# Swaps in a Three-Helix Minibinder Against a Cupin Barrel Domain

## The chemical problem

The target was a Cupin 2 conserved barrel domain protein from the TACK group, or possibly one domain of it. Cupins are small β-barrel proteins. The binder was a 63-residue minibinder with three helices.

Target sequence: MPALIRDVSSIDFSDVPGTRGAQIKWLISPKDGAPNFAMRLIRIEAGGEIPEHSHPWEHEIFILKGSGRIRVNETVYEVSEGNAILVPPDVPHEYHADTEMLFLCLIPNSGVPPEYR

Starting binder sequence: NSEEARRERRYQRQFEVLKGKESREAAERFLRTAAARGLDVSLDDVTPEQKRALMEILNEYLQ

Here is the predicted structure of the unmutated complex.
């Protein structure tokens, strides 16, 4: 099977419902034949937020640009470029961008909504 | 301060952000998805039970 090479600039951001200023690009997903996890690029505008939520899958996150805060359970972590972050399954979490934030986010395929599979 | 009360406050906050102007187009897409799953509601006319069900679906799309 051939490799998939994709320029991120060829994919448009879509607004994430229920957020303030968050957008998503699906870089690699089950539609591409990825068998285990999807790679997404998330942008949160300066001062934006993704409100508290939880789900039965984890996030593996790498911050590419910017700074902000992530709350996991009751603990607030300041995060910035170069940070690798594990958000465990089934814990409440939320994001607040202090500057524009850009990060990679991997989720297992079990967390991909049906219409994106 | 119960877990249920905390979850209800969280759902209310999520619901308010979903209704905001910044989310309008994405909210419309999301509502079509919810309708396809059997929850066909208007954001302006939901019962408390429908709101809870809607937010449970929304949590699949929040990051």
């Amino acid at each position: 099977m051939p490799a998939l090479i994709r320029d991120v600039s060829s994919i448009d951001f879509s607004d994430v419902p229920g957020t303030r200023g968050a957008q998503i690009k699906w870089l690699i997903s089950p539609k591409d034949g990825a068998p285990n996890f999807a790679m997404r690029l998330i942008r949160i505008e300066a001062g934006g937020e993704i409100p508290e939520h939880s789900h039965p899958w984890e996030h593996e996150i790498f911050i590419l640009k910017g700074s902000g805060r992530i709350r996991v359970n009751e603990t607030v972590y300041e995060v910035s470029e170069g940070n690798a972050i594990l958000v465990p399954p089934d814990v409440p979490h939320e994001y607040h961008a202090d500057t524009e934030m850009l990060f990679l986010c991997l989720i297992p395929n079990s967390g991909v909504p049906p219409e994106y599979r | 301060n119960s877990e249920e009360a905390r979850r209800e406050r969280r759902y209310q906050r999520q619901f308010e952000v979903l209704k905001g102007k910044e989310s309008r187009e994405a909210a419309e897409r999301f509502l079509r998805t919810a309708a396809a799953r059997g929850l066909d509601v208007s954001l302006d006319d939901v019962t408390p039970e429908q709101k809870r069900a809607l937010m449970e679906i929304l949590n699949e799309y929040l990051q």

The site asked for several kinds of chemistry at once. The target's loop from Asp15 to Arg20 offered proline, glycine and exposed backbone. Nearby, Glu49 and Glu52 supplied negative charge beside Pro51 and His53. The strands contributed Ile42 and Ile50 among the polar Arg40, His59, His93 and Tyr95, and the segment from Pro113 to Tyr116 mixed proline, acid and aromatic ring.

The starting binder met the loop with Val17, Leu18, Ala26 and Phe30, the acidic patch with Arg10 and Arg13, and the strands with its C-terminal residues Leu62 and Gln63. The complexes described here were modelled by computer, and every statement about how well a candidate binds is a prediction drawn from those models, not a laboratory measurement.

## Lysine in place of Leu62

The first candidate put lysine in place of Leu62, in the binder's C-terminal loop. It was inferior by the score, and by a wide margin, so the starting design remained the running best. Leu62 had rested against the target's Gly18, Ile50 and His53, while its backbone hydrogen-bonded to His53. No reliable model showed where the lysine went. A likely reason is that a charged side chain suited this partly greasy pocket poorly.

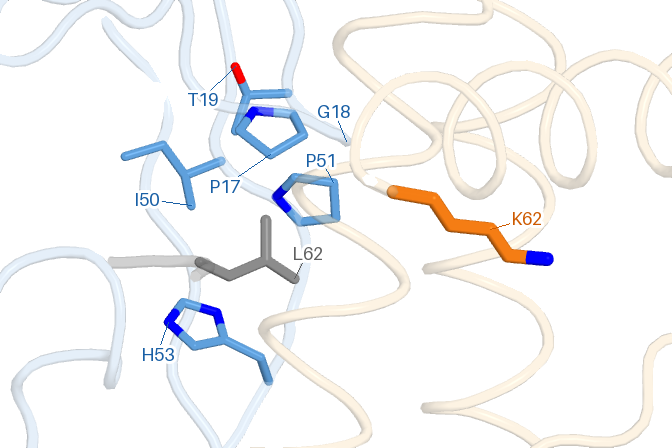
Lysine in place of Leu62, laid onto the earlier pose near target Gly18, Ile50 and His53; the old side chain is gray, the new one orange and the target's residues blue. The close-ups each come from a single predicted structure, whose polar contacts are dashed; the text counts only contacts that most of the models share.

## Methionine in place of Phe30 and leucine in place of Tyr61

This candidate combined methionine in place of Phe30, on helix 2, with leucine in place of Tyr61, on helix 3. The pair was predicted to bind worse, and the running best was unchanged. Phe30 had covered the target's Pro17; Tyr61 had touched Pro17, Pro113 and Glu115 and hydrogen-bonded to Glu115. The new contacts could not be modelled with confidence. Both swaps removed an aromatic ring, which may have mattered beside prolines, but the pairing hides each one's share.

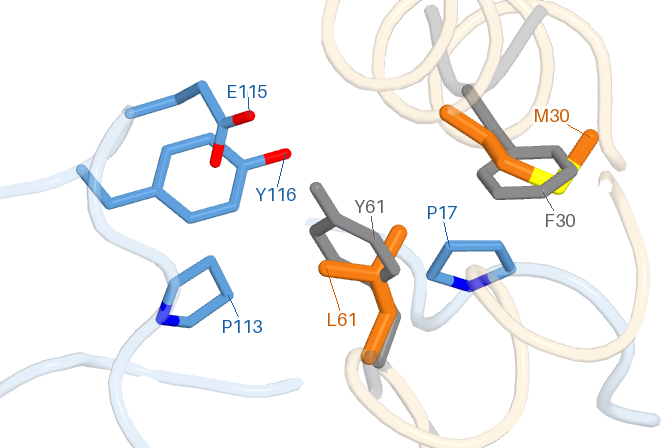
Leucine in place of Tyr61 and methionine in place of Phe30, with target Pro17, Pro113, Glu115 and Tyr116.

## Tyrosine in place of Arg29

Here tyrosine took the place of Arg29, on helix 2. The candidate was less likely to bind, by the model, and was not carried forward. The arginine side chain had hydrogen-bonded to the backbone of the target's Asp15. The tyrosine's own contacts remained uncertain. The swap gave up a positive charge near an acidic residue, a plausible cost.

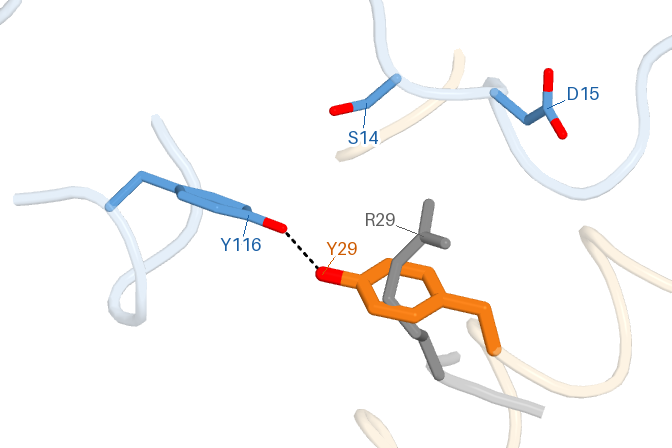
Tyrosine in place of Arg29, with target Ser14, Asp15 and Tyr116.

## Alanine in place of Val17 and valine in place of Leu62

Two hydrophobic side chains were shortened together: alanine in place of Val17, on helix 1, and valine in place of Leu62. The result was expected to reduce affinity, and the starting design stayed in front. Val17 had packed against the target's Gly18, Thr19 and Pro51, close to the Gly18 contact of Leu62. No dependable pose was available for the replacements. Smaller side chains probably filled the surface less well, though either swap could have been responsible.

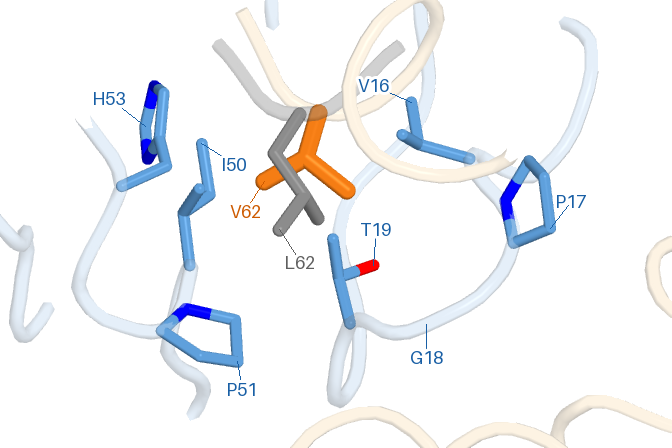
Valine in place of Leu62, with target Gly18, Ile50, Pro51 and His53.

## Leucine in place of Tyr61 and isoleucine in place of Leu62

Neighboring residues changed here, with leucine in place of Tyr61 and isoleucine in place of Leu62. By the score the candidate was inferior, and the running best held. The tyrosine's ring and its hydrogen bond to the target's Glu115 were again given up, whereas isoleucine kept the size and greasiness of Leu62. That makes the loss at position 61 the easier one to rationalize, but the model left the new contacts unclear and the swaps were not separated.

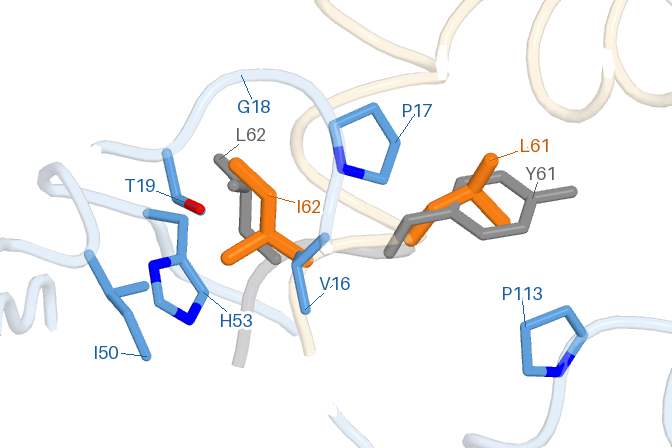
Isoleucine in place of Leu62 and leucine in place of Tyr61, with target Gly18, Ile50, His53 and Pro113.

## Glutamate in place of Arg10

Glutamate in place of Arg10, on helix 1, reversed a charge. This candidate was predicted to bind much worse, and it was set aside. Arg10 had formed a salt bridge with the target's Glu52 and lain against it. Although the variant's pose was not trustworthy, placing acid near acid probably introduced repulsion.

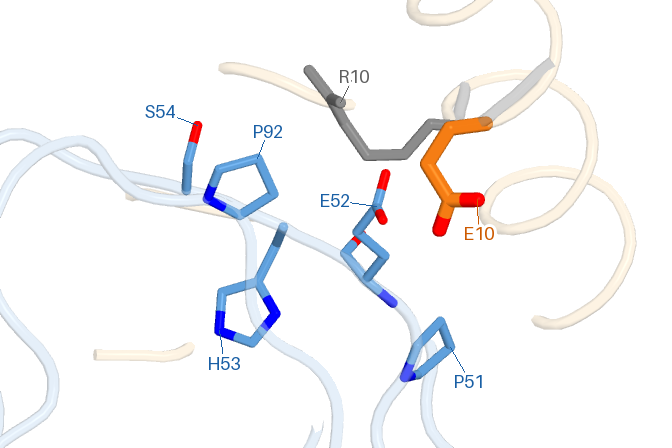
Glutamate in place of Arg10, laid onto the earlier pose with target Pro51, Glu52, His53 and Pro92.

## Asparagine in place of Gln14 and histidine in place of Asn59

This pair set asparagine in place of Gln14, on helix 1, and histidine in place of Asn59, on helix 3. It was far less likely to bind, by the model, leaving the running best untouched. Each original side chain had hydrogen-bonded to target backbone, Gln14 at Glu52 and Asn59 at Ser54. Asparagine is shorter than glutamine and histidine bulkier than asparagine, so either hydrogen bond may have suffered; no confident model of the variant settles which.

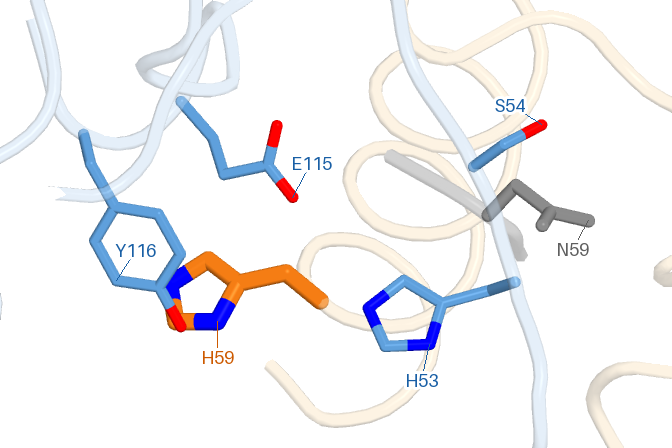
Histidine in place of Asn59, laid onto the earlier pose with target His53, Ser54, Glu115 and Tyr116.

## Glutamate in place of Gln14 and arginine in place of Gln63

Two neutral amides became charged: glutamate in place of Gln14 and arginine in place of Gln63, at the C-terminus. A large reduction in affinity was expected, and the swaps were dropped. Gln14 had bonded to the backbone of the target's Glu52. Gln63 had hydrogen-bonded to Arg40 and rested on Ile42 and Ile50, with its backbone bonding to His53, His59, His93 and Tyr95. The replacements could not be placed reliably, but each put like charge near like charge, a probable penalty that cannot be divided between them.

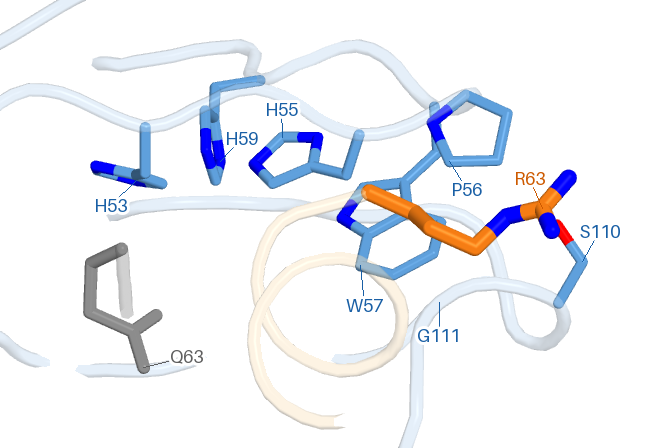
Arginine in place of Gln63, laid onto the earlier pose with target His53, His55, Trp57 and His59.

## Methionine in place of Arg10

Methionine now replaced Arg10, the position where glutamate had been tried. The candidate was superior by the score and became the running best. The salt bridge from residue 10 to the target's Glu52 was gone, but methionine lay against both Glu52 and His53. The binder's Arg6 took up a salt bridge with Glu52, a hydrogen bond to Asn73 and contact with Pro92, while Leu62 lost its contact with Ile50. The neutral side chain may have worked because another arginine could answer the acid.

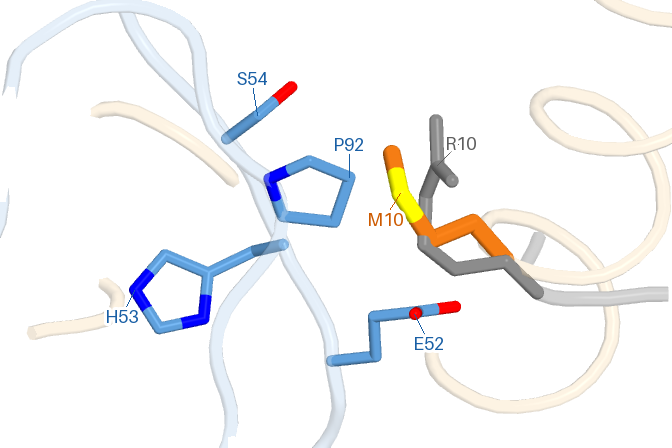
Methionine in place of Arg10, with target Glu52, His53, Ser54 and Pro92.

## Serine in place of Glu22 and phenylalanine in place of Tyr61

Built on the Met10 design, this candidate placed serine in place of Glu22, in the loop between helices 1 and 2, and phenylalanine in place of Tyr61. It was predicted to bind better, and both swaps were carried forward. Glu22 had made a salt bridge with the target's Arg20; Ser22 instead hydrogen-bonded to the backbone of Gly18. Phe61 gave up the bond to Glu115 but kept a ring against Pro113 and gained Tyr116. Nearby, Ser23 gained a hydrogen bond to Asp15, while Arg37 lost its contact with Pro114. The retained aromatic ring may have helped, but neither swap can claim the gain alone.

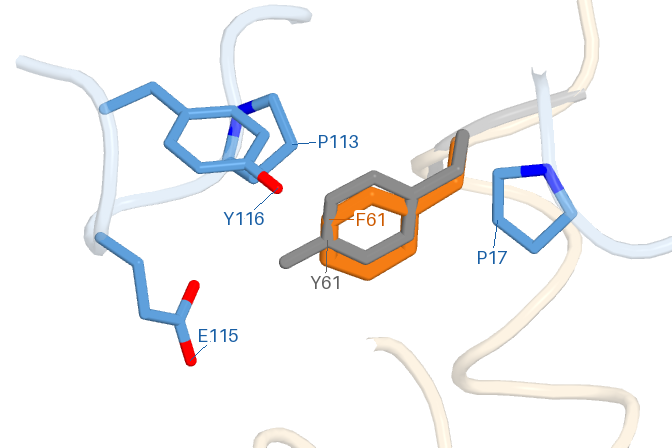
Phenylalanine in place of Tyr61, with target Pro17, Pro113, Glu115 and Tyr116.

## Valine in place of Phe61

Valine in place of Phe61 tested the new residue by itself. The candidate was much inferior by the score, so Phe61 stayed. Phenylalanine had packed against the target's Pro113 and Tyr116. The valine's contacts were not resolved, but the smaller, non-aromatic side chain probably left that surface poorly covered.

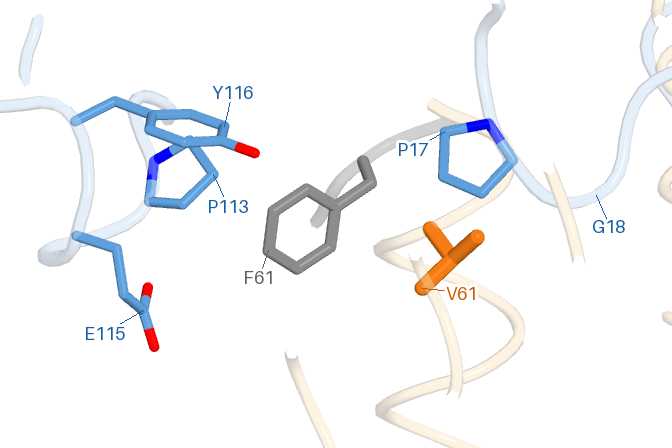
Valine in place of Phe61, laid onto the earlier pose with target Pro17, Pro113, Glu115 and Tyr116.

## Isoleucine in place of Ala26

On helix 2, isoleucine took the place of Ala26. Binding was predicted to be far worse, and alanine was retained. This small residue had sat against the target's Asp15 and Pro17. Without a sound pose for the variant, the best inference is one of size: the bulkier side chain may not have fitted so close to the loop.

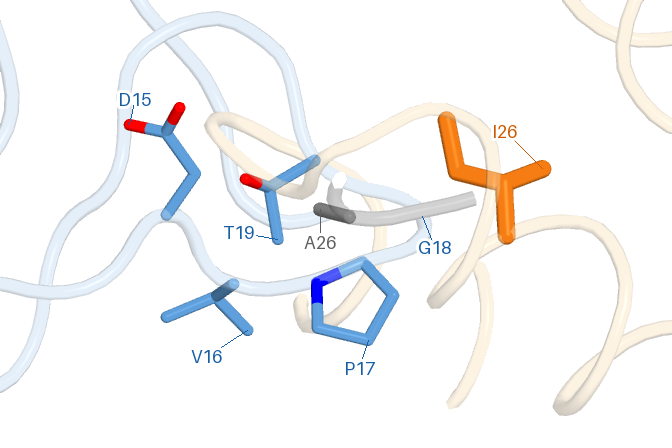
Isoleucine in place of Ala26, laid onto the earlier pose with target Asp15, Val16, Pro17 and Gly18.

## Tryptophan in place of Phe30

Tryptophan in place of Phe30 enlarged an aromatic side chain. The candidate was far less likely to bind, by the model, and was not kept. Both rings packed on the target's Pro17, so the listed contacts do not explain the drop. The extra bulk may have been unwelcome, but that remains a guess.

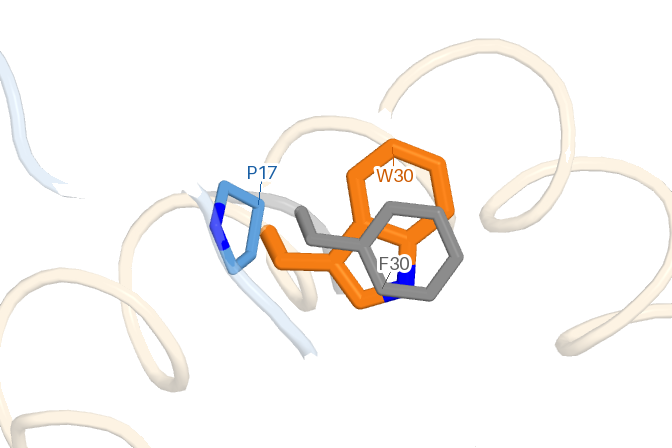
Tryptophan in place of Phe30, with target Pro17.

## Lysine in place of Phe61 and tyrosine in place of Gln63

This candidate paired lysine in place of Phe61 with tyrosine in place of Gln63. It was expected to reduce affinity, and the running best stood. Lys61 formed a salt bridge with the target's Glu115 but lost Pro113 and Tyr116. Tyr63 touched Val16, Ile24, Arg40 and Ile42, yet its backbone kept only the hydrogen bond to His53. The new contacts perhaps did not repay those losses, and the two swaps remain entangled.

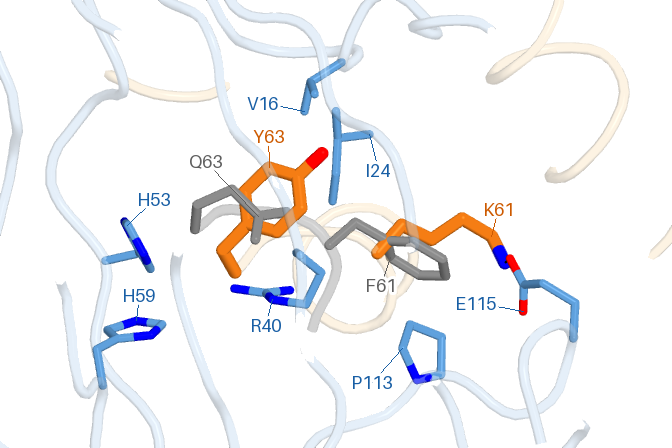
Tyrosine in place of Gln63 and lysine in place of Phe61, with target Arg40, His53, Pro113 and Glu115.

## Arginine in place of Gln14 and leucine in place of Ser22

Arginine in place of Gln14 was joined by leucine in place of Ser22. The pair was much inferior by the score and went no further. Both original side chains had hydrogen-bonded to target backbone, Gln14 at Glu52 and Ser22 at Gly18. The variant's contacts were not modelled confidently. Leucine cannot make a side-chain hydrogen bond, a likely cost, though the arginine's share is unknown.

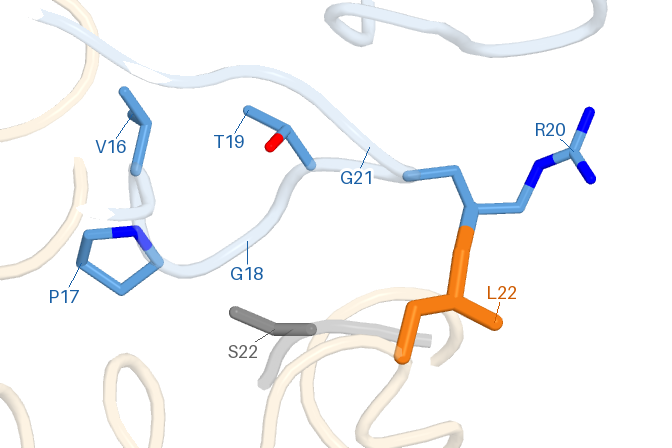
Leucine in place of Ser22, with target Pro17, Gly18, Thr19 and Arg20.

## Isoleucine in place of Thr33

Isoleucine in place of Thr33, on helix 2, exchanged a polar side chain for a greasier one. The candidate was predicted to bind better and became the running best. Both residues lay against the target's Glu115; the only other change noted was a contact between Leu62 and Pro51. Greater hydrophobic bulk may have helped, but such small differences explain the gain only in part.

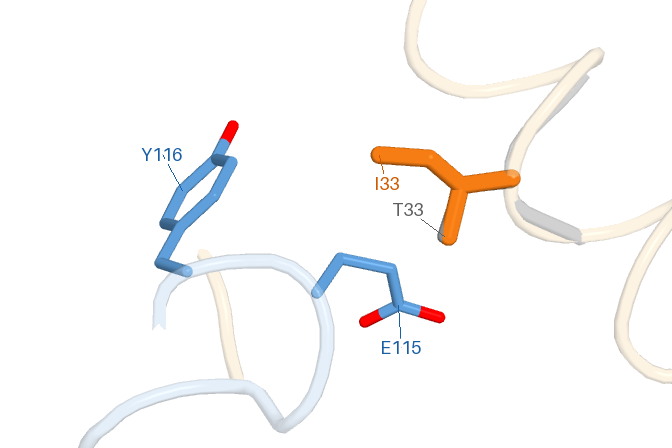
Isoleucine in place of Thr33, with target Glu115 and Tyr116.

## Leucine in place of Met10 and threonine in place of Arg29

Leucine in place of Met10 was combined with threonine in place of Arg29. Affinity was expected to fall sharply, and neither swap was adopted. Leu10 still met the target's Glu52 but not His53, while Thr29 made no lasting contact in place of the arginine's hydrogen bond to the Asp15 backbone. Loss of the long, charged side chain probably contributed, although the effect of leucine was not isolated.

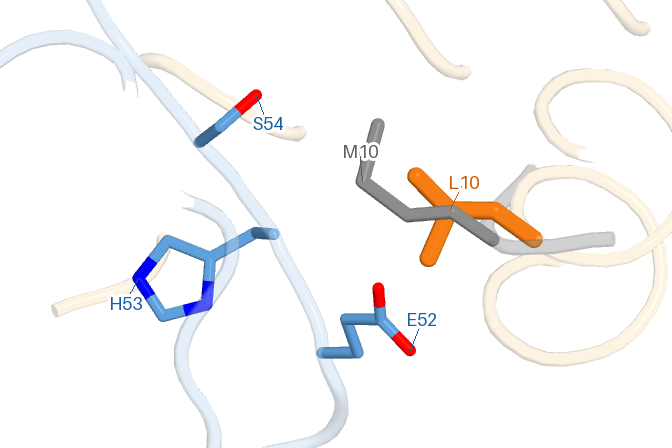
Leucine in place of Met10, with target Glu52, His53 and Ser54.

## Aspartate in place of Val17

Aspartate in place of Val17 introduced charge on helix 1. The candidate was predicted to bind far worse, and valine was kept. Val17 had packed on the target's Gly18, Thr19 and Pro51; Asp17 held no steady contact, and Leu58 and Leu62 both lost Gly18. A charged side chain was probably a poor substitute for a greasy one here.

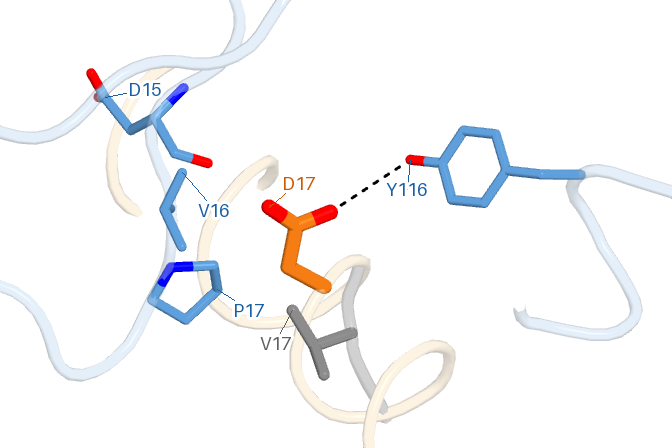
Aspartate in place of Val17, with the old binder laid onto the new pose and target Asp15, Val16, Pro17 and Tyr116.

## The overall best and what this target wants

The overall best was the design carrying Met10, Ser22, Ile33 and Phe61, predicted to bind far better than the starting design.

Final binder sequence: NSEEARRERMYQRQFEVLKGKSSREAAERFLRIAAARGLDVSLDDVTPEQKRALMEILNEFLQ

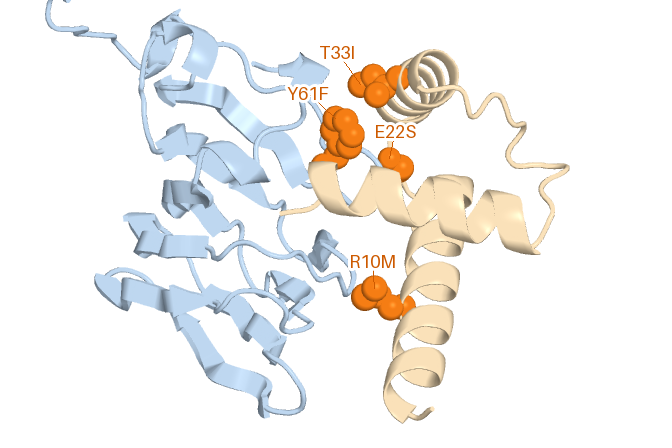
The whole final complex, with the target pale blue, the binder pale orange and side chains that differ from the start as orange spheres.

Against the target's Pro17–Thr19 loop, the predictions favored compact hydrophobic contact: valine at 17, phenylalanine at 30 and small alanine at 26. Charge at 17 and extra bulk at 26 or 30 were each strongly disfavored when tested alone. Leucine remained the best choice found at 62; lysine was clearly disfavored there, while valine and isoleucine were tried only in pairs.

Facing Pro113 and Tyr116, position 61 favored an aromatic ring. Valine failed there alone, and leucine and lysine appeared only in lower-ranked pairs. Phenylalanine arrived with Ser22, so its advantage over tyrosine is unproven.

Near Glu52, acid at position 10 was to be avoided. Neutral methionine was favored there, with Arg6 supplying the positive charge; leucine remains unresolved. At 29, arginine was favored for reaching the Asp15 backbone, and isoleucine was preferred to threonine at 33.

Polar side chains that reach target backbone also seemed worth keeping: glutamine at 14, serine at 22 and asparagine at 59. Gln63, which joins side-chain and backbone contacts, belongs with them. The evidence at these four positions is weaker, because every swap there was made alongside another.